Scientist: The target is an Arm DNA-binding domain-containing protein from Gammaproteobacteria: MQKSFRFTNSSIKALPANTDTKSTELEVSDTEVIGLKCLSGRTGNKRFLLRYTFHGTKKSISIGRFPEIDVGTARQIARRHKEAIALGNDPKAERDNYRAMPTLSEFFHLTYVPFIKRHKKS

The starting binder is an antibody Fv, numbered sequentially along each chain: VH: EVQLVESGGGLVQPGGSLRLSCAASGFSLYNYPINWVRQAPGKGLEWVSWIFELIRITYYADSVKGRFTISRDNAKNSLSLQMNSLRDEDTAVYYCARENDELTFTGMDVWGQGTTVTVSS VL: DIQMTQSPSSVSASVGDRVTITCRASQGISKWLAWYQQKPGKAPKFLIYAASKLESGVPSRFSGSGSGTDFTLTISSLQPEDFATYYCLQLFSNRYTFGGGTKVEIK

Co-folded model of the target and the binder:
Amino acid sequence: MQKSFRFTNSSIKALPANTDTKSTELEVSDTEVIGLKCLSGRTGNKRFLLRYTFHGTKKSISIGRFPEIDVGTARQIARRHKEAIALGNDPKAERDNYRAMPTLSEFFHLTYVPFIKRHKKS
Amino acid sequence: EVQLVESGGGLVQPGGSLRLSCAASGFSLYNYPINWVRQAPGKGLEWVSWIFELIRITYYADSVKGRFTISRDNAKNSLSLQMNSLRDEDTAVYYCARENDELTFTGMDVWGQGTTVTVSS
Amino acid sequence: DIQMTQSPSSVSASVGDRVTITCRASQGISKWLAWYQQKPGKAPKFLIYAASKLESGVPSRFSGSGSGTDFTLTISSLQPEDFATYYCLQLFSNRYTFGGGTKVEIK
Repeated sequence: MQKSFRFTNSSIKALPANTDTKSTELEVSDTEVIGLKCLSGRTGNKRFLLRYTFHGTKKSISIGRFPEIDVGTARQIARRHKEAIALGNDPKAERDNYRAMPTLSEFFHLTYVPFIKRHKKS
Repeated sequence: EVQLVESGGGLVQPGGSLRLSCAASGFSLYNYPINWVRQAPGKGLEWVSWIFELIRITYYADSVKGRFTISRDNAKNSLSLQMNSLRDEDTAVYYCARENDELTFTGMDVWGQGTTVTVSS
Repeated sequence: DIQMTQSPSSVSASVGDRVTITCRASQGISKWLAWYQQKPGKAPKFLIYAASKLESGVPSRFSGSGSGTDFTLTISSLQPEDFATYYCLQLFSNRYTFGGGTKVEIK
């Protein structure tokens, strides 16, 4: 099975359940958005995350579960995170800060990320 | 312009073999999931197999697993369905169909016109 | 495999009638359901995806609904060109399953 390819909704749906006893999840990589991954668990449940490096440290941030988040939406979210990283912000740290503020917590991820995108110049 | 054309159907005796082709124009088969779907005379549609060459994954219906094999012709924009150990119940019109994986929840949007396989003593 | 139970198996109706076709999945499939129309001697034609979204060029008299296990295709005002057999298809699992079909006959 190819583990690095351009993600499509059919390709993500078709990923098998992970049967490898040495790992909990099968991981594949998008060739269009570098760092975007999909993980398939023991039951075949699929989730997206972004793997990145911030100040020399390897990190990851969850994006969402397929099919609630499709490939197109996963890429949009991944690109917004990568824009924040390019500006010197750590998306994982901002999400952790959001969870430490009980008020408005459910809107942080959807609100803060689009705000960063709207103010970014290329 | 986007088209699929099946070929290779014919009359064969039980236990025989036959090789069907699905040729695409206007798009690359490598980049889309492709299905084989069959329909026995007077019966409904039955899904047979699925291939997505980009990710190198293939699935088969239990009724054909071990007897049918999908392969790609790398020199052509085409797929083959090798059918071995044919049985009377394999008599059908065979379609190939492209799956549109840009749609949420997908769907088979482009179909060939079909090729007829008859398995008869 | 996921069983798709389609009903009725056939219906006779007059032009202008409302026709309702149902599919029931043997397990939850979310919105991984498509509808196809097939006329005699022709390949199936893609009508509806994601249980409820019309494919381009499909007349607005066709509609789909449902999520989970129970799905419906409705033709709000049957036209002569709608004489066909209709199939649901689940695309949730890695091995797809069509419903048994519903033949719509003009009375």

Where do they meet?

Colleague: Around a target helix bearing Asn9, Ser10, Ser11, Lys13 and Ala14. CDR-H2 also reaches the target's N-terminal loop, while CDR-H3 and CDR-L1 reach the loop containing Pro67. All structures and outcomes here are computed, and none of these binders has been made or tested.

Scientist: Following VH L54Q + I55Y + I57V, how does the binder compare with the start?

Colleague: It is predicted to bind far worse. Originally, these CDR-H2 residues cover target Met1, Phe5 and Ser11. The variant has no reliable pose, so no single change can be blamed.

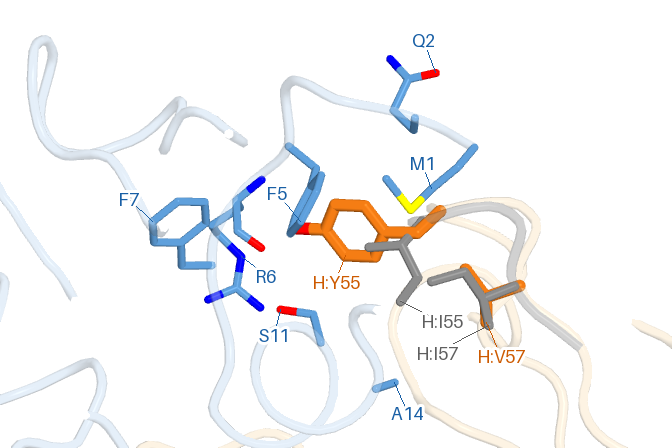
VH I55Y + I57V overlaid on the earlier pose near target Met1, Phe5 and Ser11, with old side chains gray, new ones orange and target residues blue. Dashes in these pictures mark polar contacts in a single prediction; the description keeps to bonds found in a majority of the models.

Scientist: Is VH F105Y worse than the running best?

Colleague: No, predicted binding is better, and the change is kept. Either ring at this CDR-H3 position rests against target Pro67, but neighbouring VH Thr104 now meets target Asp70. The added hydroxyl may help indirectly by adjusting the loop.

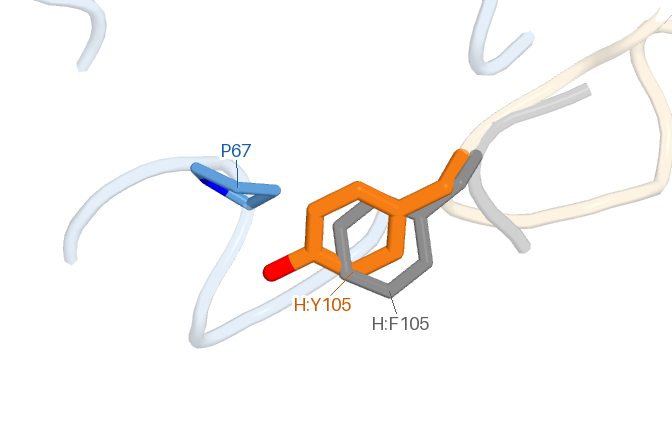
VH F105Y beside target Pro67.

Scientist: What does VH D101T + T104S + Y105K do to binding?

Colleague: It severely impairs predicted binding. In the running best, VH Asp101 hydrogen-bonds to target Thr8, VH Thr104 bonds to target Asp70, and VH Tyr105 covers target Pro67. With all these CDR-H3 positions changed, no dependable pose emerges.

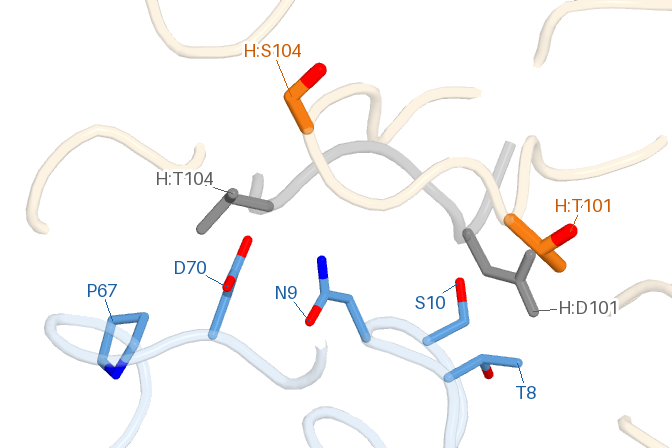
VH D101T + T104S near target Thr8, Ser10, Pro67 and Asp70.

Scientist: Is VH D101S a gain, a loss or neutral?

Colleague: Neutral in the prediction, so it is not kept. Serine gives up the hydrogen bond to target Thr8, but its backbone bonds with those of target Asn9 and Ser10. Main-chain pairing may matter more here than the carboxylate.

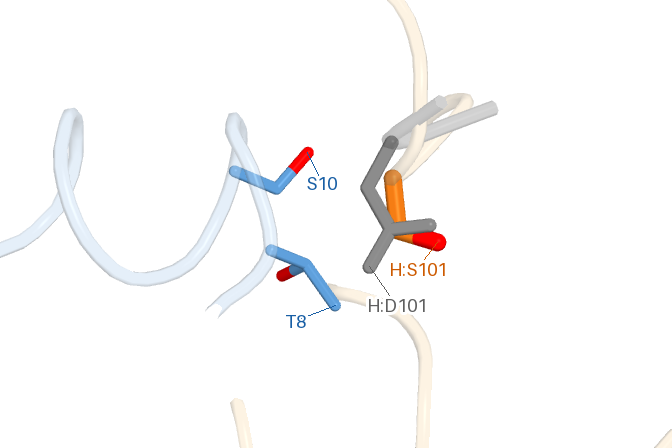
VH D101S beside target Thr8 and Ser10.

Scientist: After VH F52L, how does binding compare with the running best?

Colleague: It is predicted to be worse. Leucine in this CDR-H2 position still touches target Ser10 and Ser11, but nearby contacts with target Met1 and Gln2 disappear. A flat ring probably fits the helix better than a branched chain.

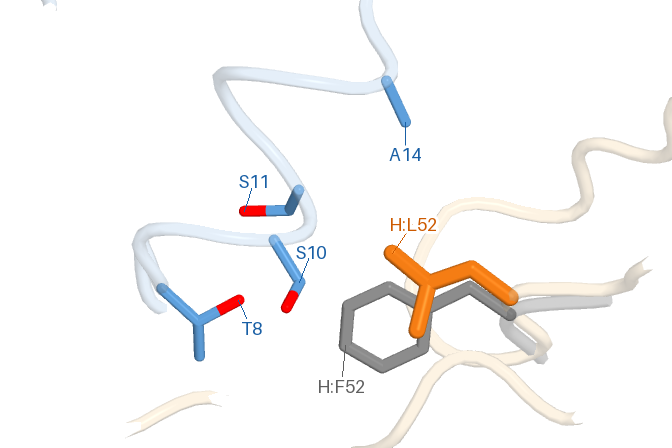
VH F52L beside target Ser10 and Ser11.

Scientist: Is VH R56H + VH T104Y + VL W32Q worse?

Colleague: Yes, predicted binding is far worse. Beforehand, VH Arg56 touches target Gln2, VH Thr104 bonds to target Asp70, and VL Trp32 in CDR-L1 spans target Lys13, Phe66 and Pro67. Losing that ring could be costly, but without a credible pose the cause stays open.

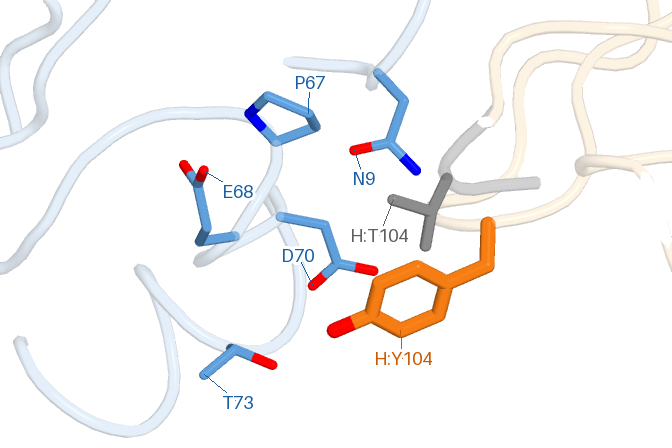
VH T104Y overlaid on the earlier pose near target Pro67 and Asp70.

Scientist: Explain what VH L103V does.

Colleague: It impairs modelled binding. The leucine's backbone hydrogen-bonds to target Asn9, whereas valine makes no lasting contact, and VH Thr104 lets go of target Asp70. Valine branches close to the backbone, which may reshape CDR-H3.

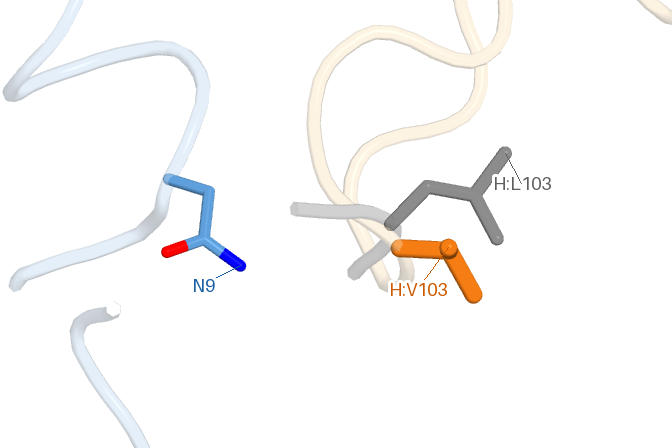
VH L103V beside target Asn9.

Scientist: How would you label VH T104Y + VL L91Q + VL N94Y?

Colleague: A large predicted loss. Besides replacing the threonine facing target Asp70, this step alters CDR-L3, where the VL Leu91 backbone bonds to target Lys13 and VL Asn94 grazes target Ala14. The tyrosines might crowd the interface, but the variant cannot be placed reliably.

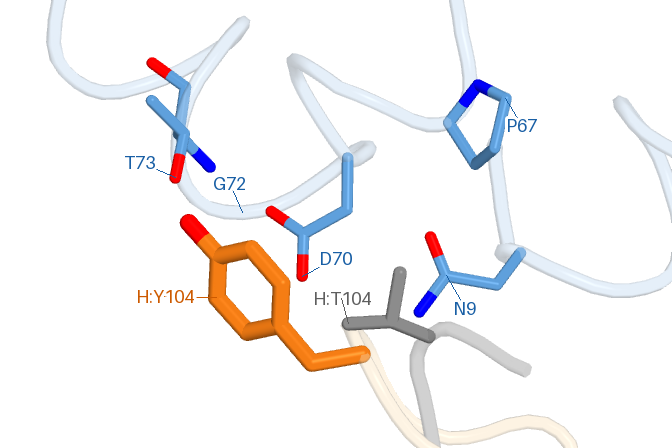
VH T104Y overlaid on the earlier pose near target Asn9, Pro67 and Asp70.

Scientist: With VH D101S + Y105F + T106G, how does the binder compare?

Colleague: It is expected to bind comparably, and the running best stands. VH Ser101 pairs with the target backbone, VH Phe105 still covers target Pro67, and glycine drops the threonine's contact with target Ser10. New contacts with target Ala14, Pro16 and Phe66 may offset hydrogen bonds lost from CDR-H2.

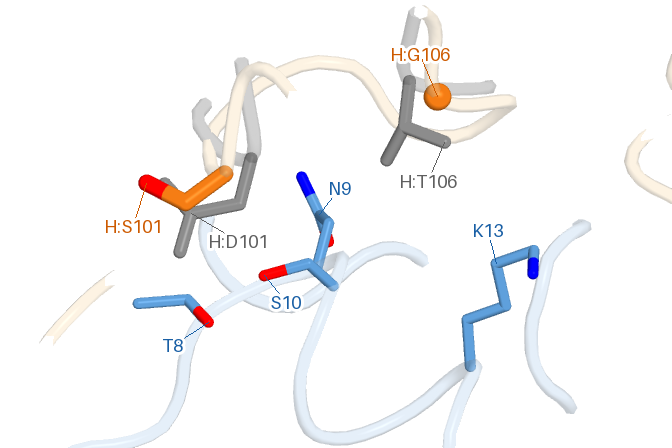
VH D101S + T106G near target Thr8, Asn9, Ser10 and Lys13.

Scientist: Does VH T104L bind worse than the running best?

Colleague: No, it is predicted to bind better, and it carries forward. Leucine cannot make threonine's hydrogen bond to target Asp70, but it still touches that residue and Pro67, and also reaches Phe66. The added nonpolar contact plausibly repays the lost bond.

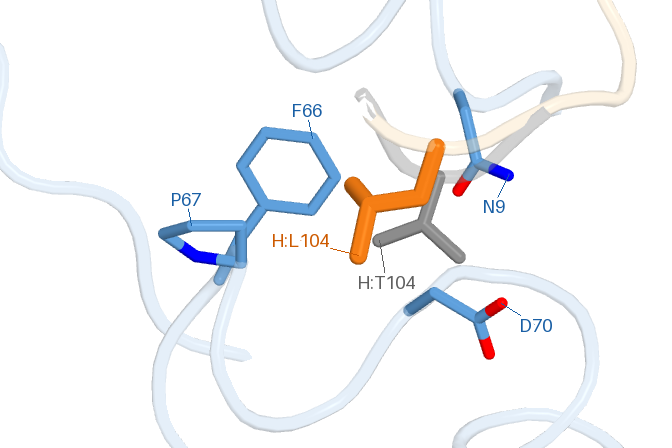
VH T104L beside target Phe66, Pro67 and Asp70.

Scientist: What is the effect of VH N31D + VH L104T + VL W32F?

Colleague: It greatly enhances predicted binding and becomes the running best. In CDR-H1, VH Asp31 brushes target Arg6, where asparagine had no stable contact, suggesting charge attraction. VH Thr104 regains its bond to target Asp70. The smaller VL Phe32 lies against target Lys13 and Pro67 rather than Lys13 and Phe66, and VH Glu99 gains a salt bridge to that lysine. Since restoring threonine undoes the previous step, the other two changes probably supply the benefit, though their shares are unknown.

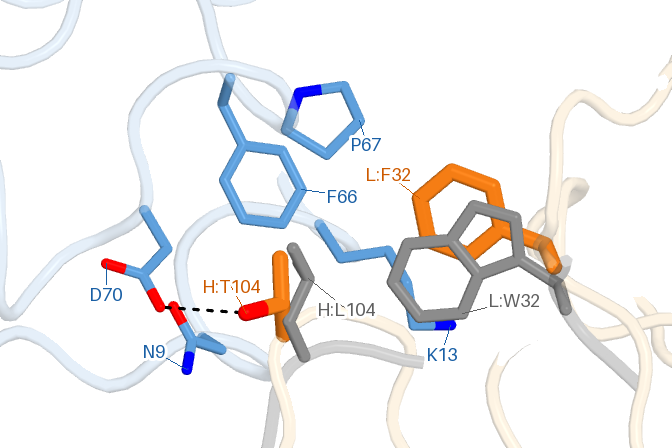
VH L104T + VL W32F near target Lys13, Phe66, Pro67 and Asp70.

Scientist: Gain, loss or neutral for VH F52H?

Colleague: A large loss in predicted binding. Histidine stays against target Ser10 and Ser11 and even adds hydrogen bonds to both. However, VH Tyr59 loses its bond to target Ala14, and CDR-H3 loses backbone bonds to target Asn9. As with leucine, the likely lesson is that the larger, nonpolar phenyl ring seats the surrounding loops better.

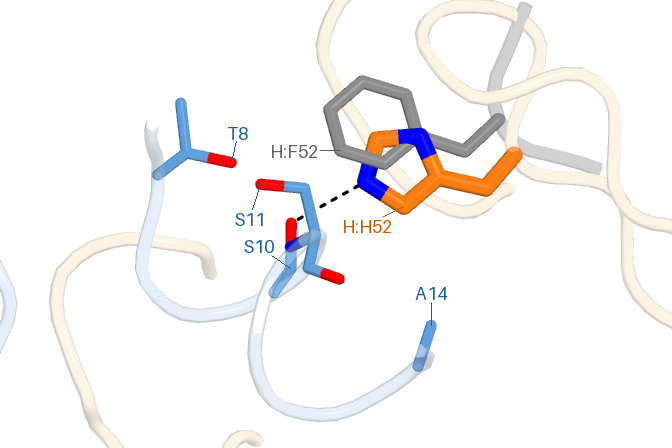
VH F52H beside target Ser10, Ser11 and Ala14.

Scientist: Following VH R56Y + VH Y59V + VL N94F, how does binding compare?

Colleague: It is computed to be far worse. Valine cannot replace the bond from VH Tyr59 to the backbone of target Ala14. VH Tyr56 and VL Phe94 only skim target Gln2 and Ala14, respectively, where their predecessors sit closely. Any of these could contribute.

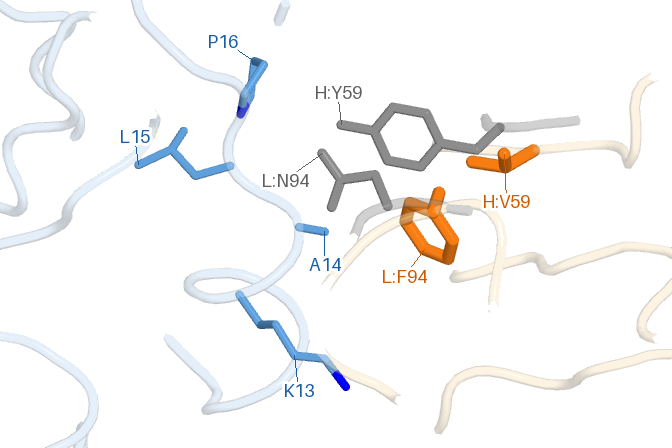
VL N94F + VH Y59V near target Lys13, Ala14, Leu15 and Pro16.

Scientist: Is VH F52H + VL L91D + VL N94S worse than the running best?

Colleague: Yes, far worse by prediction. Histidine again bonds to target Ser10 and Ser11, while the new CDR-L3 residues lose hold of target Lys13 and Ala14. Histidine alone already causes a large predicted loss, so the cost of the VL changes is unclear.

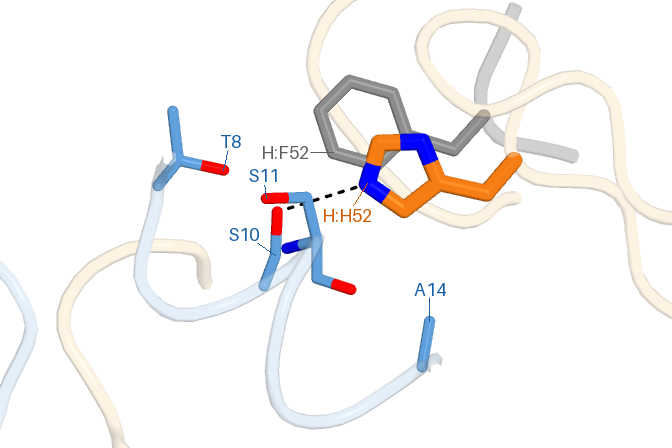
VH F52H near target Thr8, Ser10, Ser11 and Ala14.

Scientist: Which design is best overall?

Colleague: The one carrying VH N31D + VH F105Y + VL W32F, with a confidently modelled interface and far better predicted binding than the start: VH: EVQLVESGGGLVQPGGSLRLSCAASGFSLYDYPINWVRQAPGKGLEWVSWIFELIRITYYADSVKGRFTISRDNAKNSLSLQMNSLRDEDTAVYYCARENDELTYTGMDVWGQGTTVTVSS VL: DIQMTQSPSSVSASVGDRVTITCRASQGISKFLAWYQQKPGKAPKFLIYAASKLESGVPSRFSGSGSGTDFTLTISSLQPEDFATYYCLQLFSNRYTFGGGTKVEIK

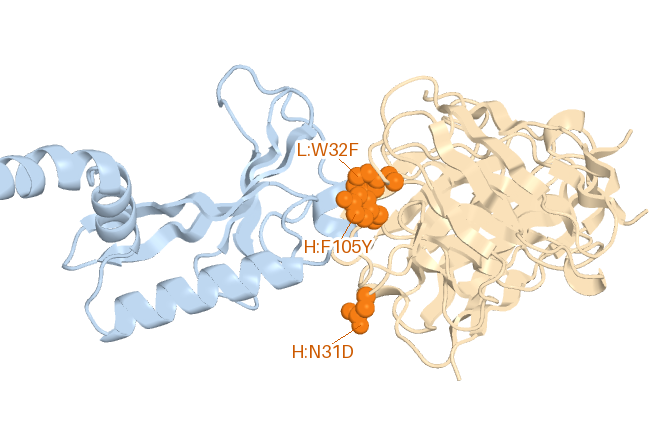
The whole final complex, with the target pale blue, the binder pale orange and side chains that differ from the start as orange spheres.

Scientist: What does this target want from a binder?

Colleague: The predictions favor aromatic side chains around the target helix: VH Phe52 against Ser10 and Ser11, with VH Trp50 and Tyr59 at Ala14. Target Lys13 is held by acidic VH Glu99, VL Tyr96 and the VL Leu91 backbone. Phenylalanine at VL 32 and aspartate at VH 31 are favored as a pair.

In CDR-H3, they favor backbone hydrogen bonds to target Asn9, leucine over valine at VH 103, and a ring at VH 105, preferably tyrosine, against target Pro67. VH 101 accepts aspartate or serine. VH 104 can use threonine to bond with target Asp70 or leucine to reach target Phe66.

They argue against leucine or histidine at VH 52, even when new hydrogen bonds appear. Combinations that rework CDR-H2 or CDR-L3, or include tyrosine at VH 104 or lysine at VH 105, also fare badly, although the individual culprits remain unresolved.